Our target was a phosphoribosyltransferase, with this sequence: MGYRSFTNRTEAGRLLAAKLFRYKDTDTVVLAIPRGGVPIGYEVAKALHLPLSIVLSKKIGHPGNKEYAIGSVSQDTVIMGNRSGVSDDYIEREIIRLREALSEKQQLYTGSVPFPEIEGRNVIIVDDGIATGNTVLVSIAMLRKKNPKKIIVATPVVPLDAVGRFTAEADEFVYLLAPGYFGAVGAFYEEFGQVEDREAIRLLRDANKSQ

The starting binder was a helical miniprotein of 94 residues: SLAALFGAAGLSPEERFELFEKFLDAFEEFLDKNSRYFSPRVRKILRRHMKEAREEIEKKKAEGDDDFSSLFDNAQTLLAIAVLALLDYAAKHQ

Co-folded model of the target and the binder:
Amino acid sequence: MGYRSFTNRTEAGRLLAAKLFRYKDTDTVVLAIPRGGVPIGYEVAKALHLPLSIVLSKKIGHPGNKEYAIGSVSQDTVIMGNRSGVSDDYIEREIIRLREALSEKQQLYTGSVPFPEIEGRNVIIVDDGIATGNTVLVSIAMLRKKNPKKIIVATPVVPLDAVGRFTAEADEFVYLLAPGYFGAVGAFYEEFGQVEDREAIRLLRDANKSQ
Amino acid sequence: SLAALFGAAGLSPEERFELFEKFLDAFEEFLDKNSRYFSPRVRKILRRHMKEAREEIEKKKAEGDDDFSSLFDNAQTLLAIAVLALLDYAAKHQ
Repeated sequence: MGYRSFTNRTEAGRLLAAKLFRYKDTDTVVLAIPRGGVPIGYEVAKALHLPLSIVLSKKIGHPGNKEYAIGSVSQDTVIMGNRSGVSDDYIEREIIRLREALSEKQQLYTGSVPFPEIEGRNVIIVDDGIATGNTVLVSIAMLRKKNPKKIIVATPVVPLDAVGRFTAEADEFVYLLAPGYFGAVGAFYEEFGQVEDREAIRLLRDANKSQ
Repeated sequence: SLAALFGAAGLSPEERFELFEKFLDAFEEFLDKNSRYFSPRVRKILRRHMKEAREEIEKKKAEGDDDFSSLFDNAQTLLAIAVLALLDYAAKHQ
């Protein structure tokens, strides 16, 4: 059968949690990639009785078109994609600028929920879909520095041709759909509205108030 | 990519909003004229995404928000759904 979609992120997250049920009540932490990953992570964390927090990164935009991503950055890691014709000086200045923005965003979210200890624990990184996957790759690299027990990547939808890479880069890779034609994450959701900062903060707070 | 297309033109925020609005109008007309290729379910999903995109445009105008990434995502989503539906139609009618 051809085209398949989830009704919304709540449904997708609940289905994803079912595939992760072996982690229920274990020494595991769920890390959502904001903002779209937070509703997914919320449903996983609630179903599995796990703490929820976030992993922050930003795309590095091409100097001629900021919407065209040439890489990704987190507070301490950079991964470059296609940077053809882009100077090192531009990239360095952008990394500095983006890390200032990341620090501001981290203060906003972390002030609501403290970042959990990662060392020796399982970590489940979640997003509402993986397109290019650069954000997830940066997140893996950052988290490996914190010496976790295992890094699991989980997503409702990923392009078929990216499955091998994430299977190799993560200790486990869990997904619901792996279509041969991808196009866009939103195509696999009937309702895919923008997740606001206030909603993400609310979900983070709620997930961690209940035991 | 659609991000490259809209950004590479060097357009002002007002001009970019106008292009997105024109894209949505053209897409809606395309859907109406080609409805036989799209099931009622797919047409409903497409109309939902178009409505979300129009609401996002109005929100960004009201807030003075010039981050167009979500609008590009909306356009890519509409095009992706249309491609998926046409591929499904072609597979069923070979």

The site was made of two stretches of the target, Gly2 to Ser5 at the N terminus and the region from Tyr181 to Glu196, mostly loop with a short helical turn at Gly186 to Phe188. The binder's third helix offered mainly basic side chains to the target's Glu190, Glu191 and Glu196. Its fourth helix lay against a patch of aromatic and small residues, including Tyr3, Tyr181 and Phe188.

Every structure and effect described here was computed by prediction and comparison of models, and none was measured. Each mutant was made from, and compared with, the best design so far, which we will call the reference.

## Arg41 to Glu

We began in the binder's third helix, with arginine 41 to glutamate. The arginine made a hydrogen bond to the target's Ser5 and a salt bridge with its Glu190.

The substitution was predicted to destabilize the complex severely, and the mutant could not be placed on the target with confidence. The likely cause was the loss of the arginine's interactions, perhaps compounded by putting a negative charge beside Glu190.

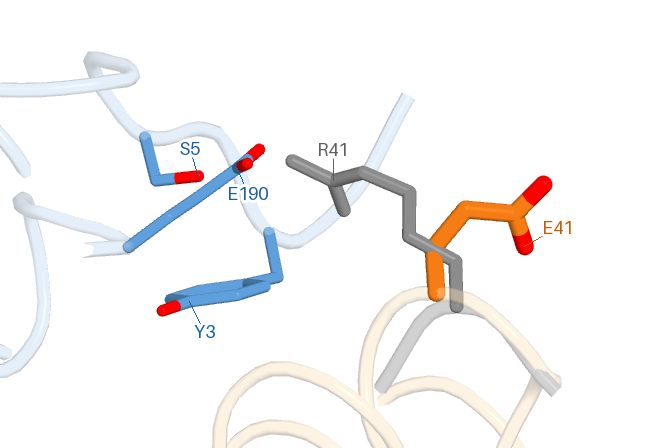
Arginine 41 to glutamate, overlaid on the reference pose near Tyr3, Ser5 and Glu190, with the old side chain in gray, the new one in orange and target residues in blue. The close-ups each come from a single predicted structure, whose polar contacts are dashed; some don't hold up in repeat predictions, and the text doesn't count them.

## Arg41 to Thr

At the same position came arginine 41 to threonine, a short, uncharged side chain in place of the one that linked Ser5 and Glu190.

This mutant came out far behind in the prediction. The binder settled in a different pose, where Thr41 hydrogen-bonded to the backbone of the target's Ser5 and rested against Ser5 and Phe6. Those contacts evidently did not make up for the salt bridge, so simply losing arginine seemed costly, even without charge repulsion.

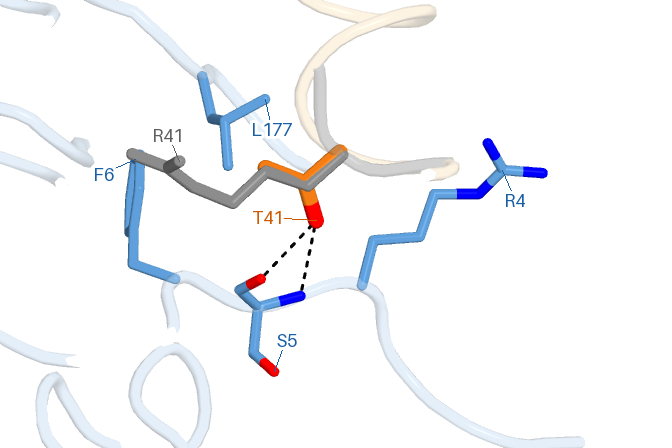
Arginine 41 to threonine, with the old binder overlaid on the mutant's pose, near the target's Arg4, Ser5, Phe6 and Leu177.

## Arg48 to Gln

Two turns along the helix, the substitution was arginine 48 to glutamine. This arginine lay against the target's Glu191 and formed a salt bridge with it.

The predicted effect was strongly deleterious, and no reliable binding mode emerged. Glutamine can donate hydrogen bonds, but it is shorter and neutral, which suggests that the pairing with Glu191 depended on arginine's charge, its reach or both.

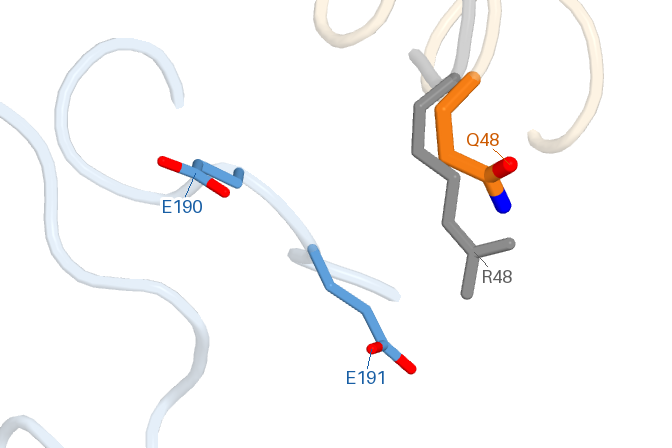
Arginine 48 to glutamine, overlaid on the reference pose beside the target's Glu190 and Glu191.

## Lys59 to Glu

Farther along the third helix was lysine 59 to glutamate. The lysine formed a salt bridge with the target's Glu196.

The mutant fell far behind the reference in the prediction, and its position on the target was uncertain. Reversing the charge presumably turned an attraction into a repulsion, although this substitution could not separate the cost of the lost bridge from that of the added acid.

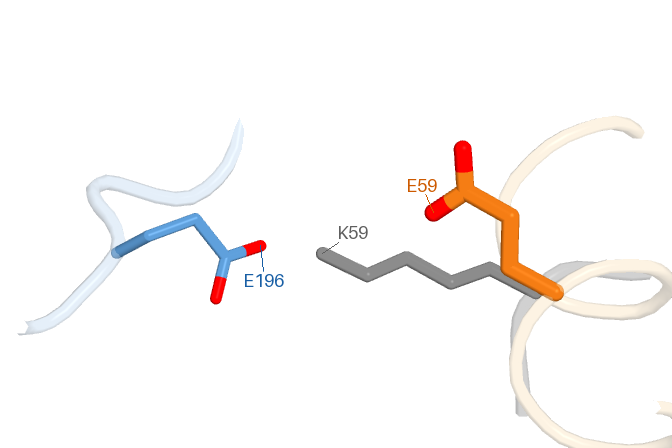
Lysine 59 to glutamate, overlaid on the reference pose next to the target's Glu196.

## Arg41 to Lys

Arginine 41 to lysine kept a positive charge at the position that engaged the target's Ser5 and Glu190.

It was predicted to destabilize the complex greatly, again with no trustworthy pose. Charge alone was therefore not enough. A reading that fits glutamate, threonine and lysine alike is that this spot needed arginine's flat guanidinium group, which can donate hydrogen bonds in several directions and serve both partners at once.

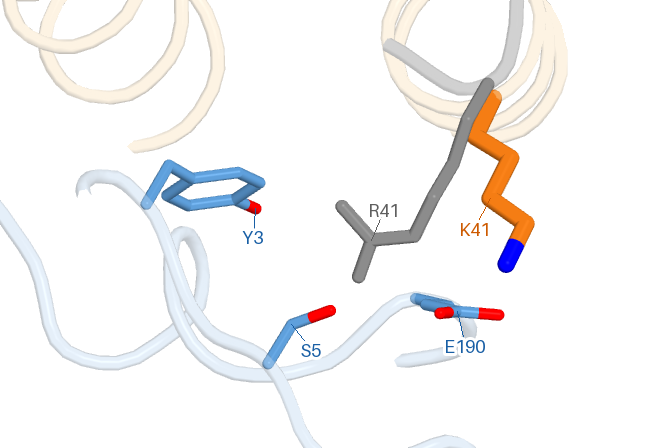
Arginine 41 to lysine, overlaid on the reference pose with the target's Tyr3, Ser5 and Glu190.

## Asp88 to Glu

In the fourth helix, aspartate 88 to glutamate lengthened an acidic side chain by one carbon. The aspartate sat against the target's Gly2.

This substitution was predicted to stabilize the complex, and the mutant became the reference. Glu88 still touched Gly2, while elsewhere the binder's Glu52 gained a hydrogen bond to the backbone of the target's Phe192. The extra reach may have let the binder sit more comfortably against the N terminus, though the local contacts did not show why.

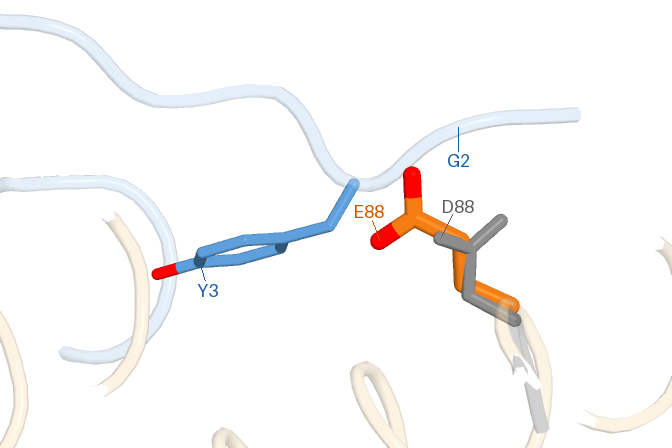
Aspartate 88 to glutamate, beside the target's Gly2 and Tyr3.

## Glu52 to Thr

With Glu88 in place, the next substitution was glutamate 52 to threonine, in the third helix. This was the glutamate now hydrogen-bonded to the backbone of Phe192.

The mutant came out ahead in the prediction and took over as the reference, carrying both Glu88 and Thr52 forward. The hydrogen bond was gone, and the threonine only grazed the target's Gly193. Removing a negative charge near such an acidic stretch of target may have been worth more than that bond.

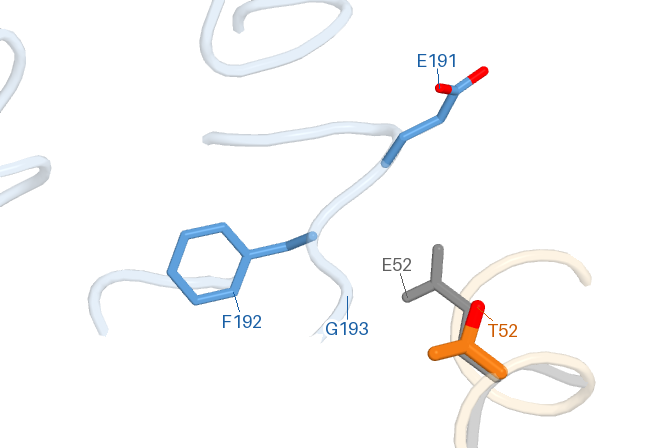
Glutamate 52 to threonine, near the target's Glu191, Phe192 and Gly193.

## Val83 to Leu

Valine 83 to leucine enlarged a hydrophobic side chain in the fourth helix. The valine rested on the target's Tyr181.

The change was predicted to be deleterious, so Val83 stayed. Leucine met the same tyrosine and found no new partner. Its extra length may have fitted less well against the ring, but the contacts alone did not explain the loss.

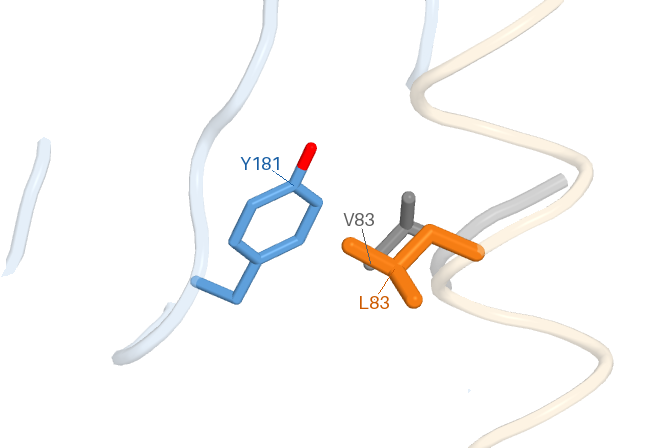
Valine 83 to leucine, against the target's Tyr181.

## Lys33 to Ala

In the binder's second helix came lysine 33 to alanine. The lysine had no lasting contact with the target.

The predicted effect was neutral, and the reference was kept. Alanine made no steady contact either, which suggests that a positive charge mattered little when it had no partner on the target.

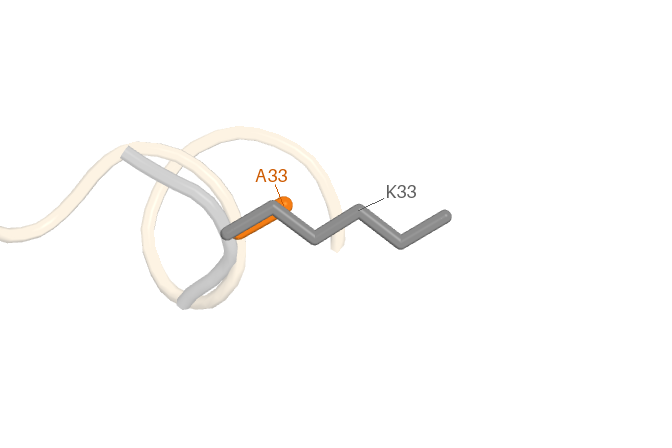
Lysine 33 to alanine, with no target residue close enough to draw.

## Thr77 to Ser

Threonine 77 to serine removed a methyl group in the fourth helix, where the threonine lay against the target's Gly186.

The mutant came out about level in the prediction and was not adopted. Serine still touched Gly186. Elsewhere, the binder's Ser70 gained a hydrogen bond to the target's Gln194, while Glu88 lost one that it made in the reference to the backbone of Tyr3. These shifts may have offset each other, and the methyl group seemed dispensable.

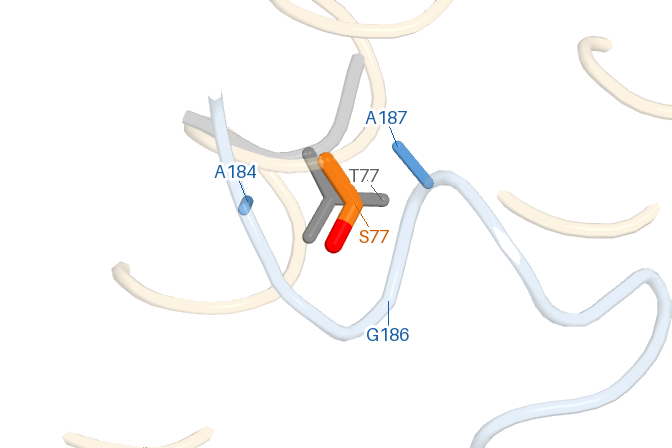
Threonine 77 to serine, near the target's Ala184, Gly186 and Ala187.

## Gly7 to Lys

Glycine 7 to lysine added a long, basic side chain to the first helix. The glycine did not engage the target.

The prediction was essentially unchanged, and so the reference stood. The lysine formed no persistent contact, presumably because it was too far from the target's glutamates.

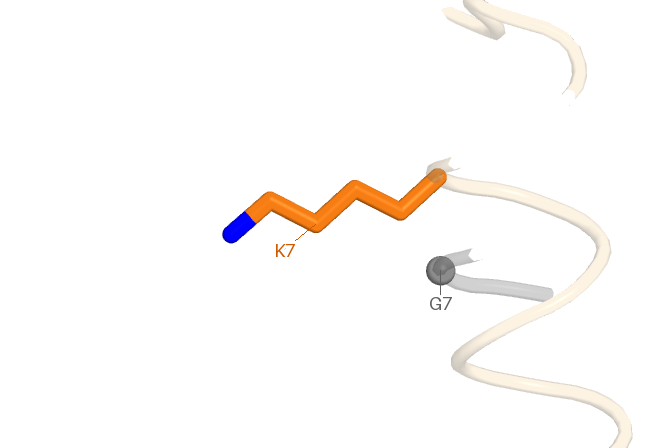
Glycine 7 to lysine, with no target residue nearby.

## Arg43 to Gln

Back in the third helix was arginine 43 to glutamine. This arginine, close to Arg41 in sequence, had no regular partner on the target.

The substitution was predicted to be neutral and was left behind. Glutamine likewise made no steady contact. The same exchange had been very costly at position 48, so an arginine's value seemed to depend on where it pointed.

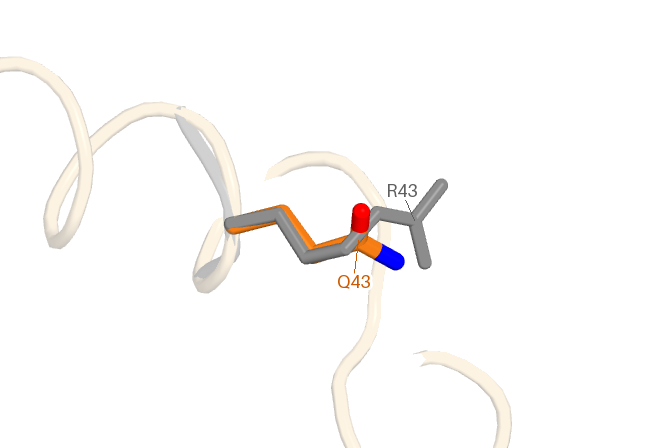
Arginine 43 to glutamine, with no target residue within drawing range.

## Phe30 to Trp

Phenylalanine 30 to tryptophan enlarged an aromatic residue in the second helix, one with no consistent contact across the interface.

This mutant was neither ahead nor behind in the prediction, and Phe30 remained. The larger ring also stayed clear of the target and was apparently accommodated without disturbing the binding face.

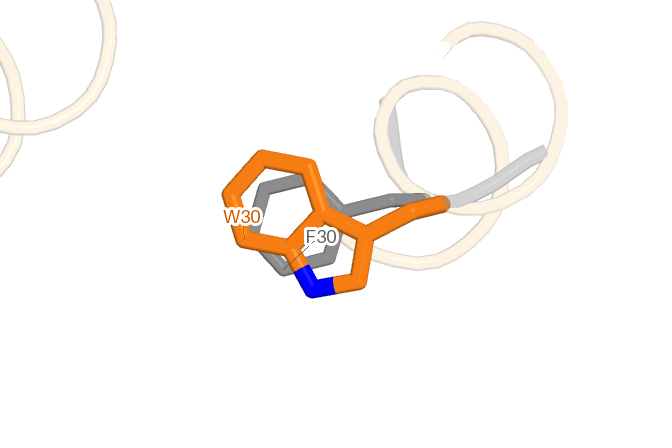
Phenylalanine 30 to tryptophan, with no target residue near enough to show.

## Asp73 to Glu

Aspartate 73 to glutamate lengthened another acid in the fourth helix. The aspartate held no stable contact with the target.

The complex was predicted to be about as stable as before, and the reference did not change. Glutamate found no partner here, so the benefit seen at position 88 was probably specific to that location.

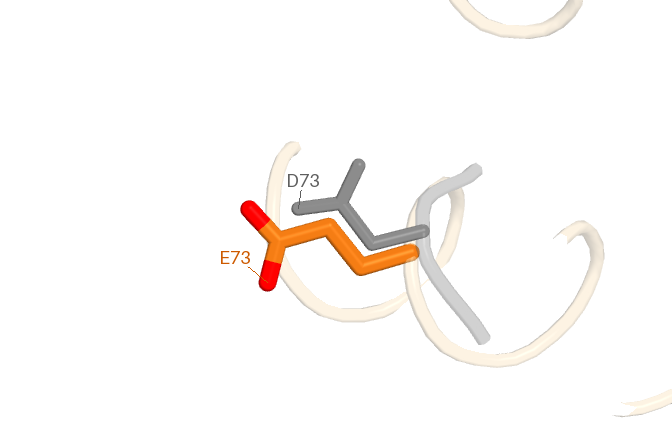
Aspartate 73 to glutamate, with no target residue in the vicinity.

## Leu84 to Phe

Leucine 84 to phenylalanine put a ring in the middle of the aromatic patch. The leucine nestled among the target's Tyr3, Tyr181 and Phe188.

The substitution was predicted to destabilize the complex, and leucine was retained. Phenylalanine touched the same residues, but the binder's Val42 lost the contact it had with Tyr3 in the reference. The bulkier, more rigid side chain may have crowded the patch and shifted the packing around that tyrosine.

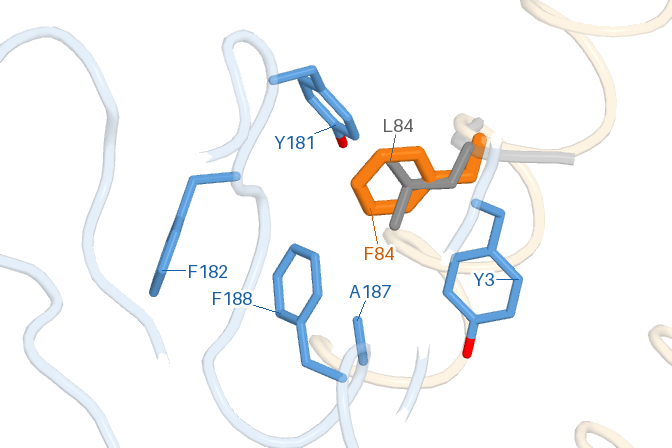
Leucine 84 to phenylalanine, among the target's Tyr3, Tyr181, Phe182, Ala187 and Phe188.

## Ile81 to Val

One turn earlier, isoleucine 81 to valine trimmed a side chain that lay against the target's Tyr3 and Ala187.

The predicted effect was neutral, and Ile81 was kept. Valine preserved both contacts, and the binder's His49 gained a hydrogen bond to the backbone of the target's Gly186, without a net benefit. Either branched hydrophobic residue appeared able to fill this space.

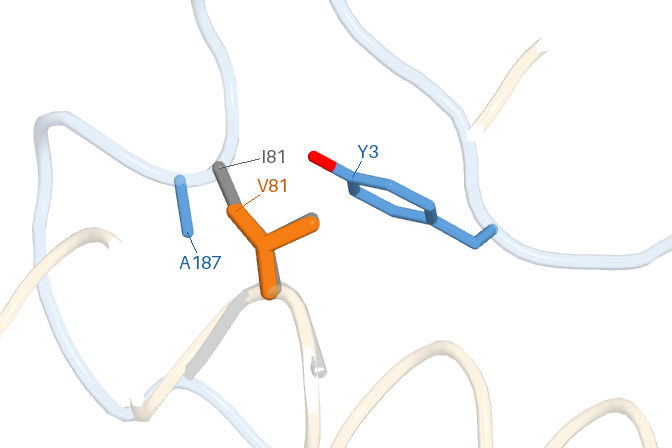
Isoleucine 81 to valine, beside the target's Tyr3 and Ala187.

## Arg48 to Ala

Arginine 48 to alanine cut back to a methyl group the side chain that lay along the target's Glu191 and paired with its charge.

The mutant came out far behind in the prediction. Alanine merely brushed Glu190, and a new hydrogen bond from the binder's Ser70 to the target's Gln194 did not compensate. As with glutamine, the likely cause was the loss of a long, positive partner for Glu191.

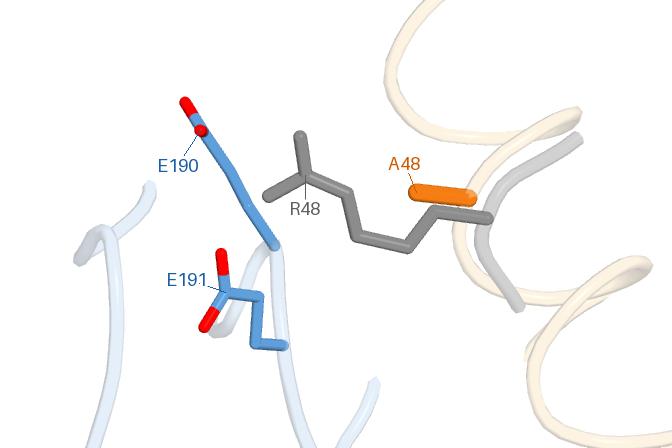
Arginine 48 to alanine, near the target's Glu190 and Glu191.

## What the target favored

The best design overall carried aspartate 88 to glutamate and glutamate 52 to threonine. It came out far ahead of the starting binder in the prediction, with a confidently modelled interface.

Its sequence was: SLAALFGAAGLSPEERFELFEKFLDAFEEFLDKNSRYFSPRVRKILRRHMKTAREEIEKKKAEGDDDFSSLFDNAQTLLAIAVLALLEYAAKHQ

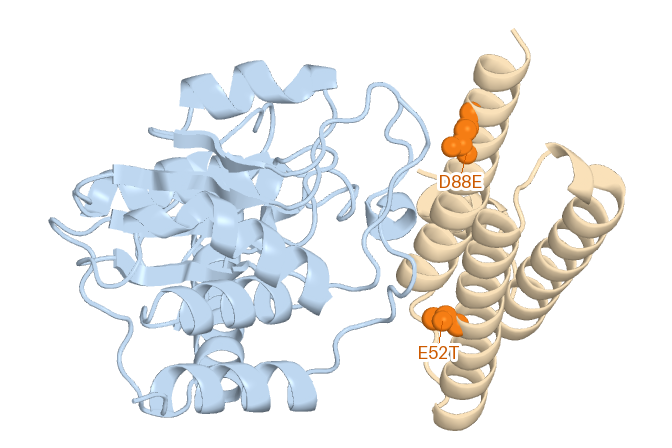
The final complex, with the target in pale blue, the binder in pale orange and the side chains that differ from the start as orange spheres.

Above all, the predictions favored basic residues opposite the target's glutamates: Arg41 for Glu190 and Ser5, Arg48 for Glu191, and Lys59 for Glu196. Every replacement tried at these positions was very costly, even lysine at 41. Nearby, position 52 did better with small, neutral threonine than with glutamate. The binder's Ile45 also lay against Glu190, and His49 hydrogen-bonded to the backbone of Tyr189, though neither was varied.

At the aromatic patch, the predictions favored aliphatic side chains of moderate size: Leu84 among Tyr3, Tyr181 and Phe188, Val83 on Tyr181, and isoleucine or valine at 81. The binder's Val42, Ala80 and Leu87 added untested packing, and either threonine or serine served at 77, against Gly186. Position 88 preferred glutamate to aspartate, and in the final model it reached the backbone of Tyr3.

The things to avoid, by these predictions, were giving up the salt bridges, placing acids beside the target's acidic stretch, and adding bulk at 83 or 84. Substitutions at positions that did not touch the target made little difference.